# Substitutions in a minibinder against a DUF402 protein

The starting design is a 74-residue minibinder that lays two helices against a DUF402 domain-containing protein from Bacillales, possibly a single domain of it.

Target: MIKLQALKYPDILHYEWEGECLERTDDGMLVWCKPGRKLVHHTKNKVYVMDRPSLEYFSFTEWFTAAMQIENGQIASYYCNVAMPATVHGNVVRFVDLDLDLVKKAESDWQVVDEDEFRDNSVTYQYPEELIHQAVSSLDSLRLKIANGEFPFDETLLRKYVEVVSQSNGNE

Starting design: SQEEKNKKIVEILSKMQNIVLKLMMEVTAMLKALSKNPSVSPEEKQKERDELQDIFFKFPQINAFLQRLKRQYQ

The two are predicted to dock like this:
């Protein structure tokens, strides 16, 4: 069982949830997040129950995460964060979320969201100028990766783990 | 004046935060280079990756400390 921690800059614990590590390579970790998992919102002191299973990729070498919501054995949507590369400490994966997101729902094109949150948080959390530049540059790099169909946006992970994602109702 | 000295201190601390961020980018580049290096065994790669990630995680903590110091001079 892997504990996932999304931080606000520089080290403020914001979200926490759990999943099962399916694969860890030198470049990243793939985590299976089951329906019924708890999402702890530390800033609001609330707990949410997440009903939809998610296949989640955390890069150790690039500045993004990619969450793939699974429906009927297929990717129904993507939710990608611009974030500092993830780190692993025991069973904990941590990353600093940098607010900028790229999202795709089944019926729409990819959209950049939360640009206003990025502007607000850069002031509230006093992002260094170089961090702002890196976040914007990483958003552009992520857009290119998506446009070019680069891993993980080539669905290779879904195909590799089709039996896991098709059996999500019991997760046994 | 003390206000002018404080302004210079805040400026220096901000430059230090940018340097820390550049070090984070360098450690990320080292992780990427390690993953592509065929002369390092899988076991040694895992050990070196864990060490680099431990160093990487300390950088946001250093920047948090620098941020607290900046507030003392504002």
């Amino acid at each position: 069982m892997i504990k996932l921690q999304a931080l606000k800059y520089p080290d403020i614990l914001h979200y926490e949830w759990e999943g099962e590590c399916l694969e860890r390579t030198d470049d990243g970790m793939l985590v299976w997040c089951k329906p019924g998992r708890k999402l702890v919102h530390h800033t609001k002191n609330k707990v949410y129950v997440m009903d939809r299973p998610s296949l989640e990729y955390f890069s150790f070498t690039e500045w993004f995460t990619a969450a793939m919501q699974i429906e009927n054995g297929q990717i129904a949507s993507y939710y990608c964060n611009v974030a500092m590369p993830a780190t692993v400490h025991g069973n904990v994966v941590r990353f600093v979320d940098l607010d900028l997101d790229l999202v795709k729902k089944a019926e729409s094109d990819w959209q950049v969201v939360d640009e206003d949150e990025f502007r607000d948080n850069s002031v509230t959390y006093q992002y260094p100028e170089e961090l702002i530049h890196q976040a914007v540059s990483s958003l552009d790099s992520l857009r290119l990766k998506i446009a070019n169909g680069e891993f993980p946006f080539d669905e290779t992970l879904l195909r590799k783990y089709v039996e896991v994602v098709s059996q999500s109702n019991g997760n046994e | 004046s003390q206000e002018e000295k404080n302004k210079k201190i805040v400026e220096i601390l901000s430059k230090m935060q940018n340097i820390v961020l550049k070090l984070m980018m360098e450690v990320t580049a080292m992780l990427k280079a390690l993953s592509k290096n065929p002369s390092v065994s899988p076991e040694e790669k895992q050990k070196e990756r864990d060490e680099l990630q431990d160093i990487f995680f300390k950088f946001p903590q250093i920047n948090a400390f620098l941020q607290r110091l900046k507030r003392q001079y504002q």

The binder's first helix runs from target E130 and L131, past M84 and T61, to D26. Its second helix forms salt bridges with target D26 and R24, rests F56 and F57 against target P85, T87, H89 and R94, and continues to target Y9, P10 and Q126.

All structures and effects on binding here come from prediction, not measurement. Every substitution is in the binder, and each design is compared with the running best, initially the starting design.

## N18Q+Q61S

If N18Q+Q61S were made, would you call the result a stronger or weaker binder?

Prediction: Stronger, and it becomes the running best. Position 18, in the first helix, only grazes target E130 and its surroundings, as position 61, in the second, grazes target D11. Binder P60 and A64 gain packing on target D11, and binder Q67 bonds to the backbone of target Y125, though some packing elsewhere is lost. Neither substitution can be credited alone.

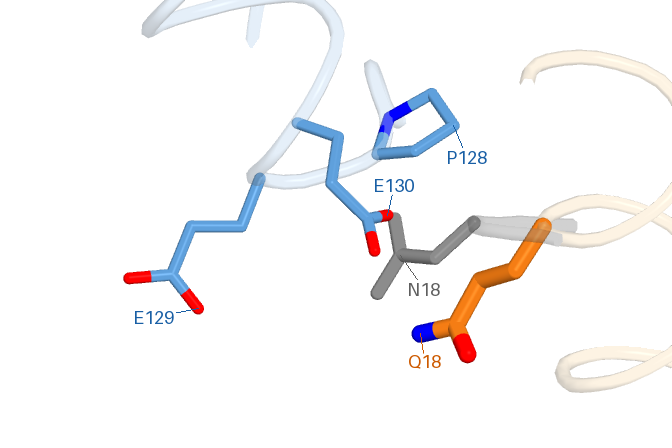
N18Q near target P128, E129 and E130, with the old side chain gray, the new one orange and target residues blue. Only one of the repeated predictions is pictured each time, with dashes for its possible hydrogen bonds; a bond that most other predictions lack is treated as absent in the text.

## Q67H

Would Q67H make the binder better?

Prediction: Probably not; it looks far worse. Late in the second helix, Q67 hydrogen-bonds to target Q126 and the backbone of Y125. With histidine, the binder has no reliable modelled placement. In this setting, the rigid ring may be unable to replace the flexible amide.

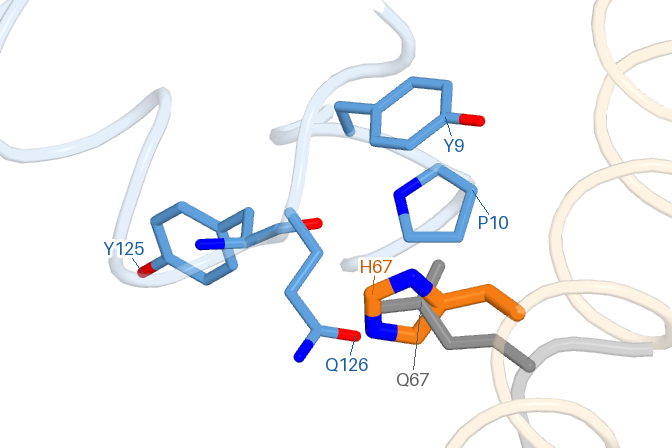
Q67H with target Y9, P10, Y125 and Q126.

## R49K+Q53M

Can you tell me whether R49K+Q53M affects how the binder binds the target?

Prediction: It seems to: binding weakens sharply. In the second helix, R49 forms a salt bridge with target D26, Q53 hydrogen-bonds to target R24, and both lean on target F60. The new complex is too uncertain to read. Lysine offers fewer hydrogen-bond donors and methionine lacks the amide, so either could disrupt this polar patch.

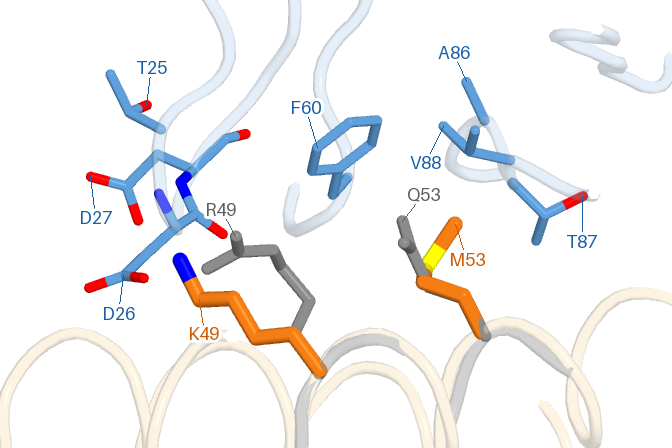
R49K+Q53M laid onto the earlier design's pose, near target D26, F60, T87 and V88.

## M24K+A64R

Does M24K+A64R make this binder a better binder?

Prediction: No, a much worse one, with no dependable docked structure. M24 in the first helix lies against target M84, and A64 in the second against target P10 and D11. Both substitutions put long, charged side chains where nonpolar ones fit, which may explain the loss.

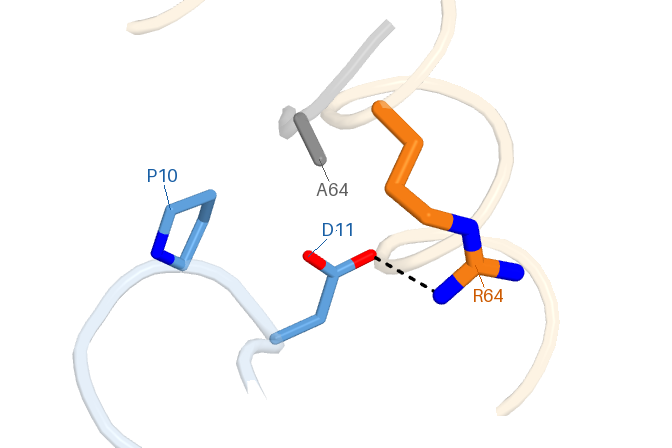
A64R beside target P10 and D11.

## K22R+F57S

Would you call the design with K22R+F57S a stronger or weaker binder?

Prediction: Weaker. The ring of F57, in the second helix, covers target strand residues T87, H89 and R94, whereas serine hardly reaches T87 and H89. In the first helix, K22 brushes target E130, but arginine finds no lasting partner. Losing the ring is a plausible cause, though it is not isolated.

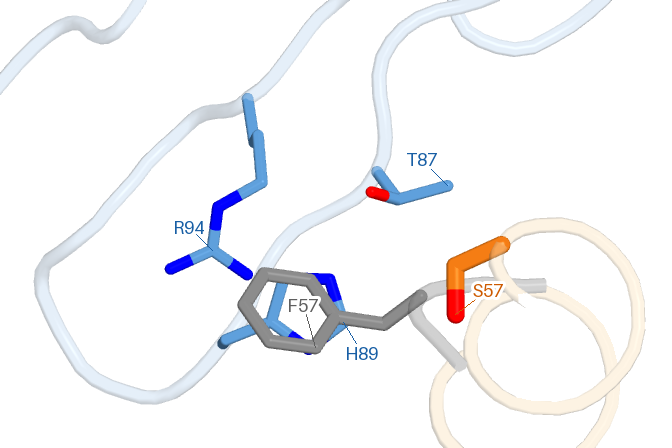
F57S with target T87, H89 and R94.

## L21I

Would L21I improve the binder?

Prediction: Probably, yes, by a wide margin, and it becomes the running best. L21, in the first helix, rests against target E130 and L131. Isoleucine keeps both and adds target P128, suggesting that branching nearer the backbone fits this surface better. Binder K22 now packs against target E130 and binder N63 bonds to target Y9, while the packing on target D11 is lost.

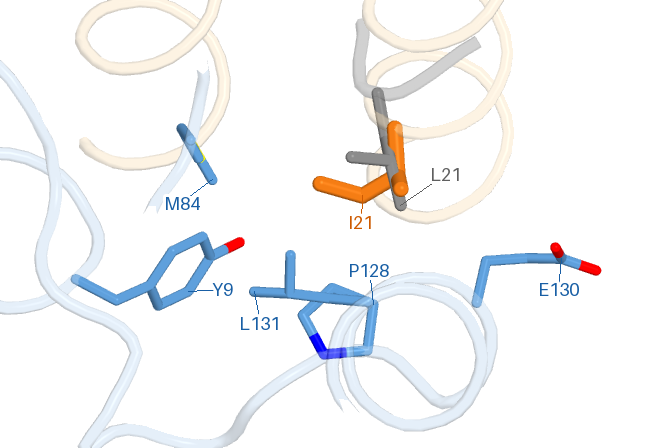
L21I among target Y9, M84, P128, E130 and L131.

## L31F

Does L31F affect how the binder binds the target?

Prediction: It seems to: binding weakens greatly. Leucine and phenylalanine alike only skim target F60 and T61 from the first helix. The second helix even gains hydrogen bonds to target V88 and H89, so the contacts do not explain the loss.

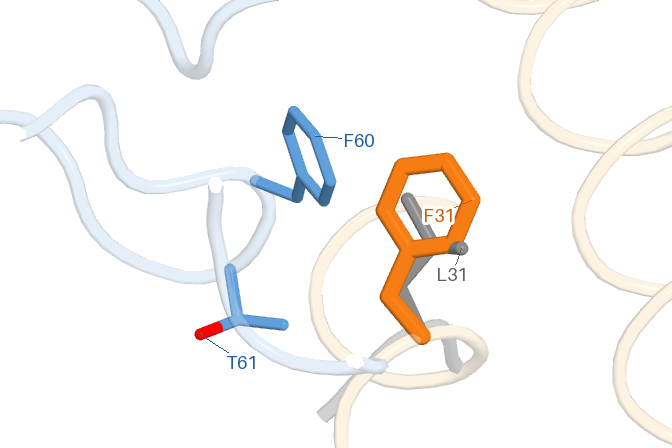
L31F near target F60 and T61.

## L31W+A64V

Does L31W+A64V make this a better binder?

Prediction: No, a far worse one, whose position on the target is unresolved. Tryptophan adds bulk near target F60 and T61, and valine enlarges the small residue facing target P10. Together with L31F, this suggests that position 31 tolerates rings poorly, although valine may contribute.

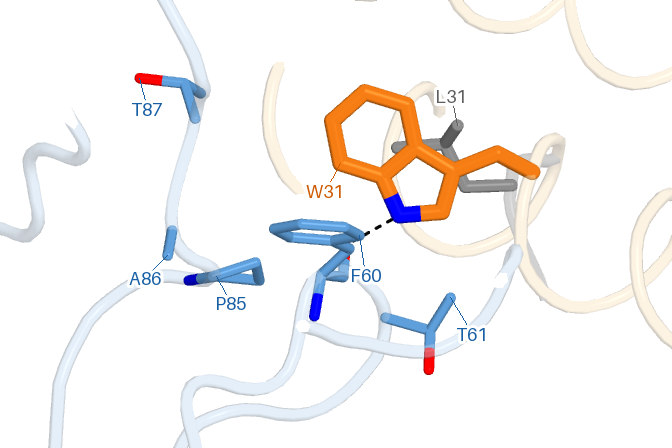
L31W with target F60, T61, P85, A86 and T87.

## T28S+F57M

If T28S+F57M were made, would the binder be stronger or weaker?

Prediction: Weaker. T28, in the first helix, nestles against target T61 and P85; serine trades that for a hydrogen bond to target W63. At position 57, methionine contacts target T87 and H89 instead of R94. Either exchange could be responsible.

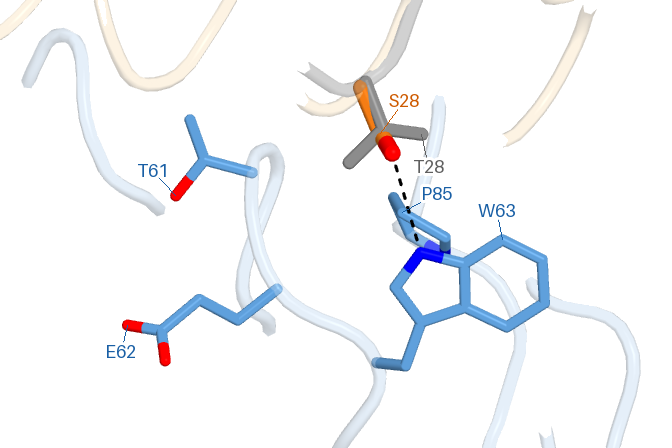
T28S beside target T61, E62, W63 and P85.

## T28S

Would T28S alone make the binder better?

Prediction: Probably not; it looks far worse. Serine hydrogen-bonds to target W63 and the backbone of T61, but gives up the packing on T61 and P85. Threonine's methyl group is apparently worth more than those bonds. The previous design loses less, so F57M may soften the damage.

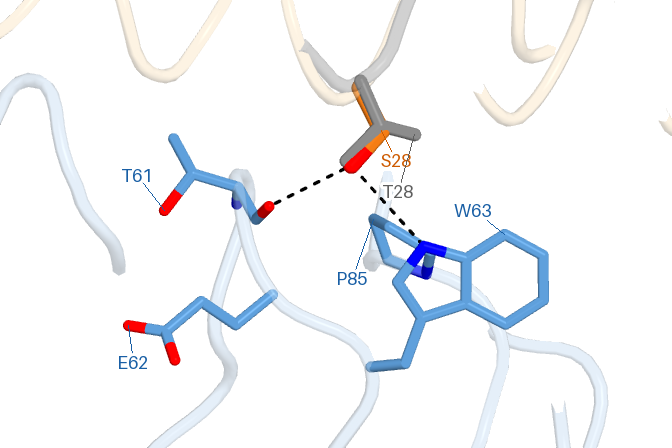
T28S with target T61, E62, W63 and P85.

## R71F

Can you tell me whether R71F affects binding?

Prediction: It doesn't appear to, and the running best stays. Near the end of the second helix, R71 has no consistent target partner, and phenylalanine only grazes target Q126. The position is probably too peripheral to matter much.

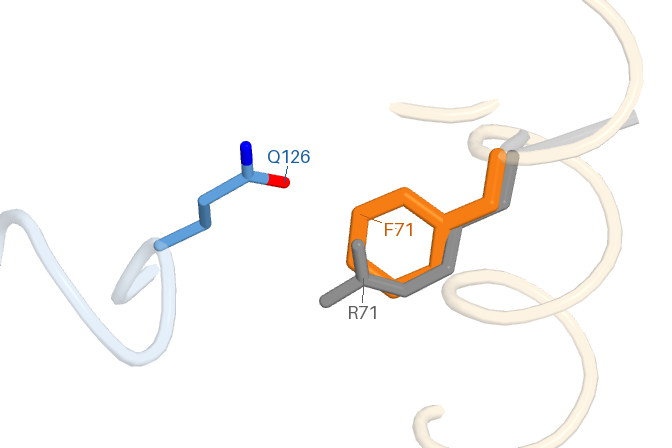
R71F near target Q126.

## F56Y

Does F56Y make this binder a better binder?

Prediction: No, a much worse one. F56, midway along the second helix, sits against target M84, P85 and T87. Tyrosine adds a hydrogen bond to the backbone of P85 but loses M84, and binder Q53 loses its packing on target T87. Accommodating the hydroxyl may pull the ring from its largely nonpolar seat.

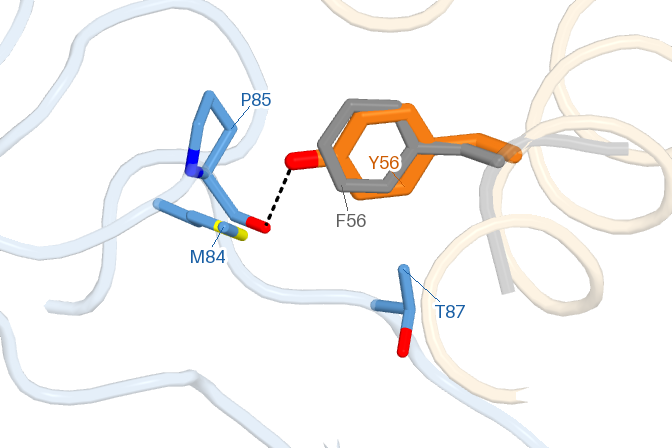
F56Y against target M84, P85 and T87.

## Q18N

If Q18N were made, would you expect a stronger or weaker binder?

Prediction: Stronger, and this return to the starting residue becomes the running best. Glutamine only brushes the target, while the shorter asparagine hydrogen-bonds to the backbone of target E129 and E130 and packs against E130. Binder K22 gains a salt bridge to target E130, and binder Q17 meets target P128. The starting asparagine lacks these bonds, so I21 may help position it.

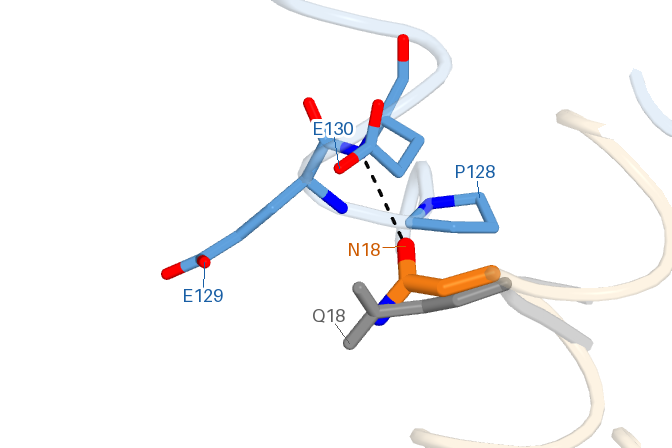
Q18N beside target P128, E129 and E130.

## P60N+Q67H

Would P60N+Q67H make the binder better?

Prediction: Probably, yes, and both are carried forward. Binder P60 scarcely meets target P10 and D11, whereas asparagine bonds to the backbone of P10 and packs against target M84. H67 gives up target Q126 to lie against Y9, P10 and Y125, bonding to the backbone of Y125. Binder R68 gains a salt bridge with target D11, though binder F57 loses target R94.

Removing a proline may relax the second helix so that histidine, predicted to be so costly earlier, now fits. Positions 18 and 21 have also changed since then, so the cause is uncertain.

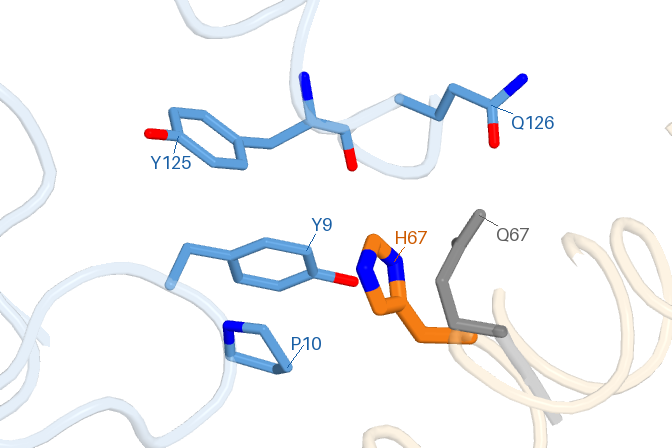
Q67H with target Y9, P10, Y125 and Q126.

## T28V

Does T28V affect how the binder binds the target?

Prediction: It doesn't appear to, and threonine stays. Valine has a similar branched shape and keeps the packing on target T61 and P85. Taken with T28S, this suggests that shape matters more here than the hydroxyl.

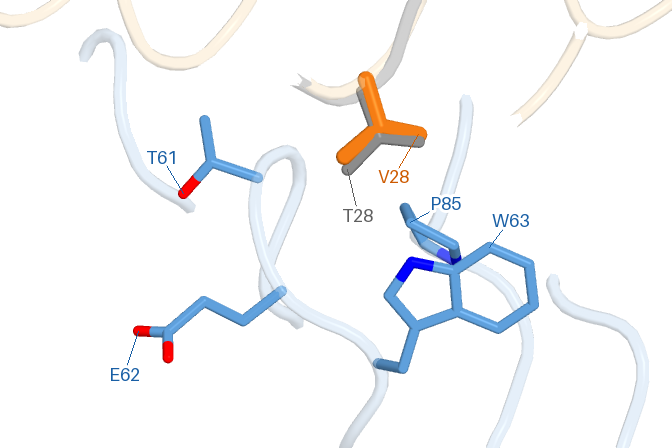
T28V beside target T61, E62, W63 and P85.

## The overall best design

The best design carries L21I+P60N+Q61S+Q67H relative to the start. It is predicted to bind far better, with a confidently modelled interface.

Final design: SQEEKNKKIVEILSKMQNIVIKLMMEVTAMLKALSKNPSVSPEEKQKERDELQDIFFKFNSINAFLHRLKRQYQ

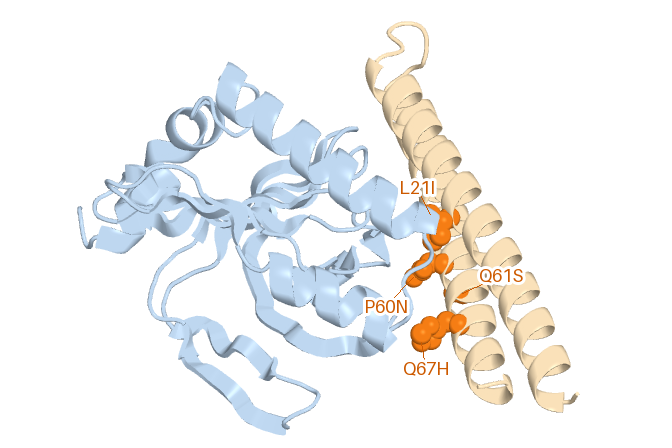
The final complex, with the target pale blue, the binder pale orange and side chains that differ from the start as orange spheres.

## What this target wants from a binder

Along the binder's first helix, the predictions favor isoleucine at 21 against target P128, E130 and L131, flanked by N18 for backbone hydrogen bonds and K22 for a salt bridge. They favor a small branched residue, threonine or valine, at 28 against target T61 and P85.

Along the second helix, they favor phenylalanine at 56 on target M84, P85 and T87, and N60 together with H67 around target Y9, P10 and Y125. Evidence from paired substitutions also supports keeping binder M24 nonpolar, A64 small, F57 large, and R49 and Q53 in the polar patch by target R24 and D26.

The predictions disfavor aromatic rings at 31, serine at 28, tyrosine at 56, and H67 as a lone change while P60 remains. New hydrogen bonds look most useful when they add to close packing, and costly when they replace it.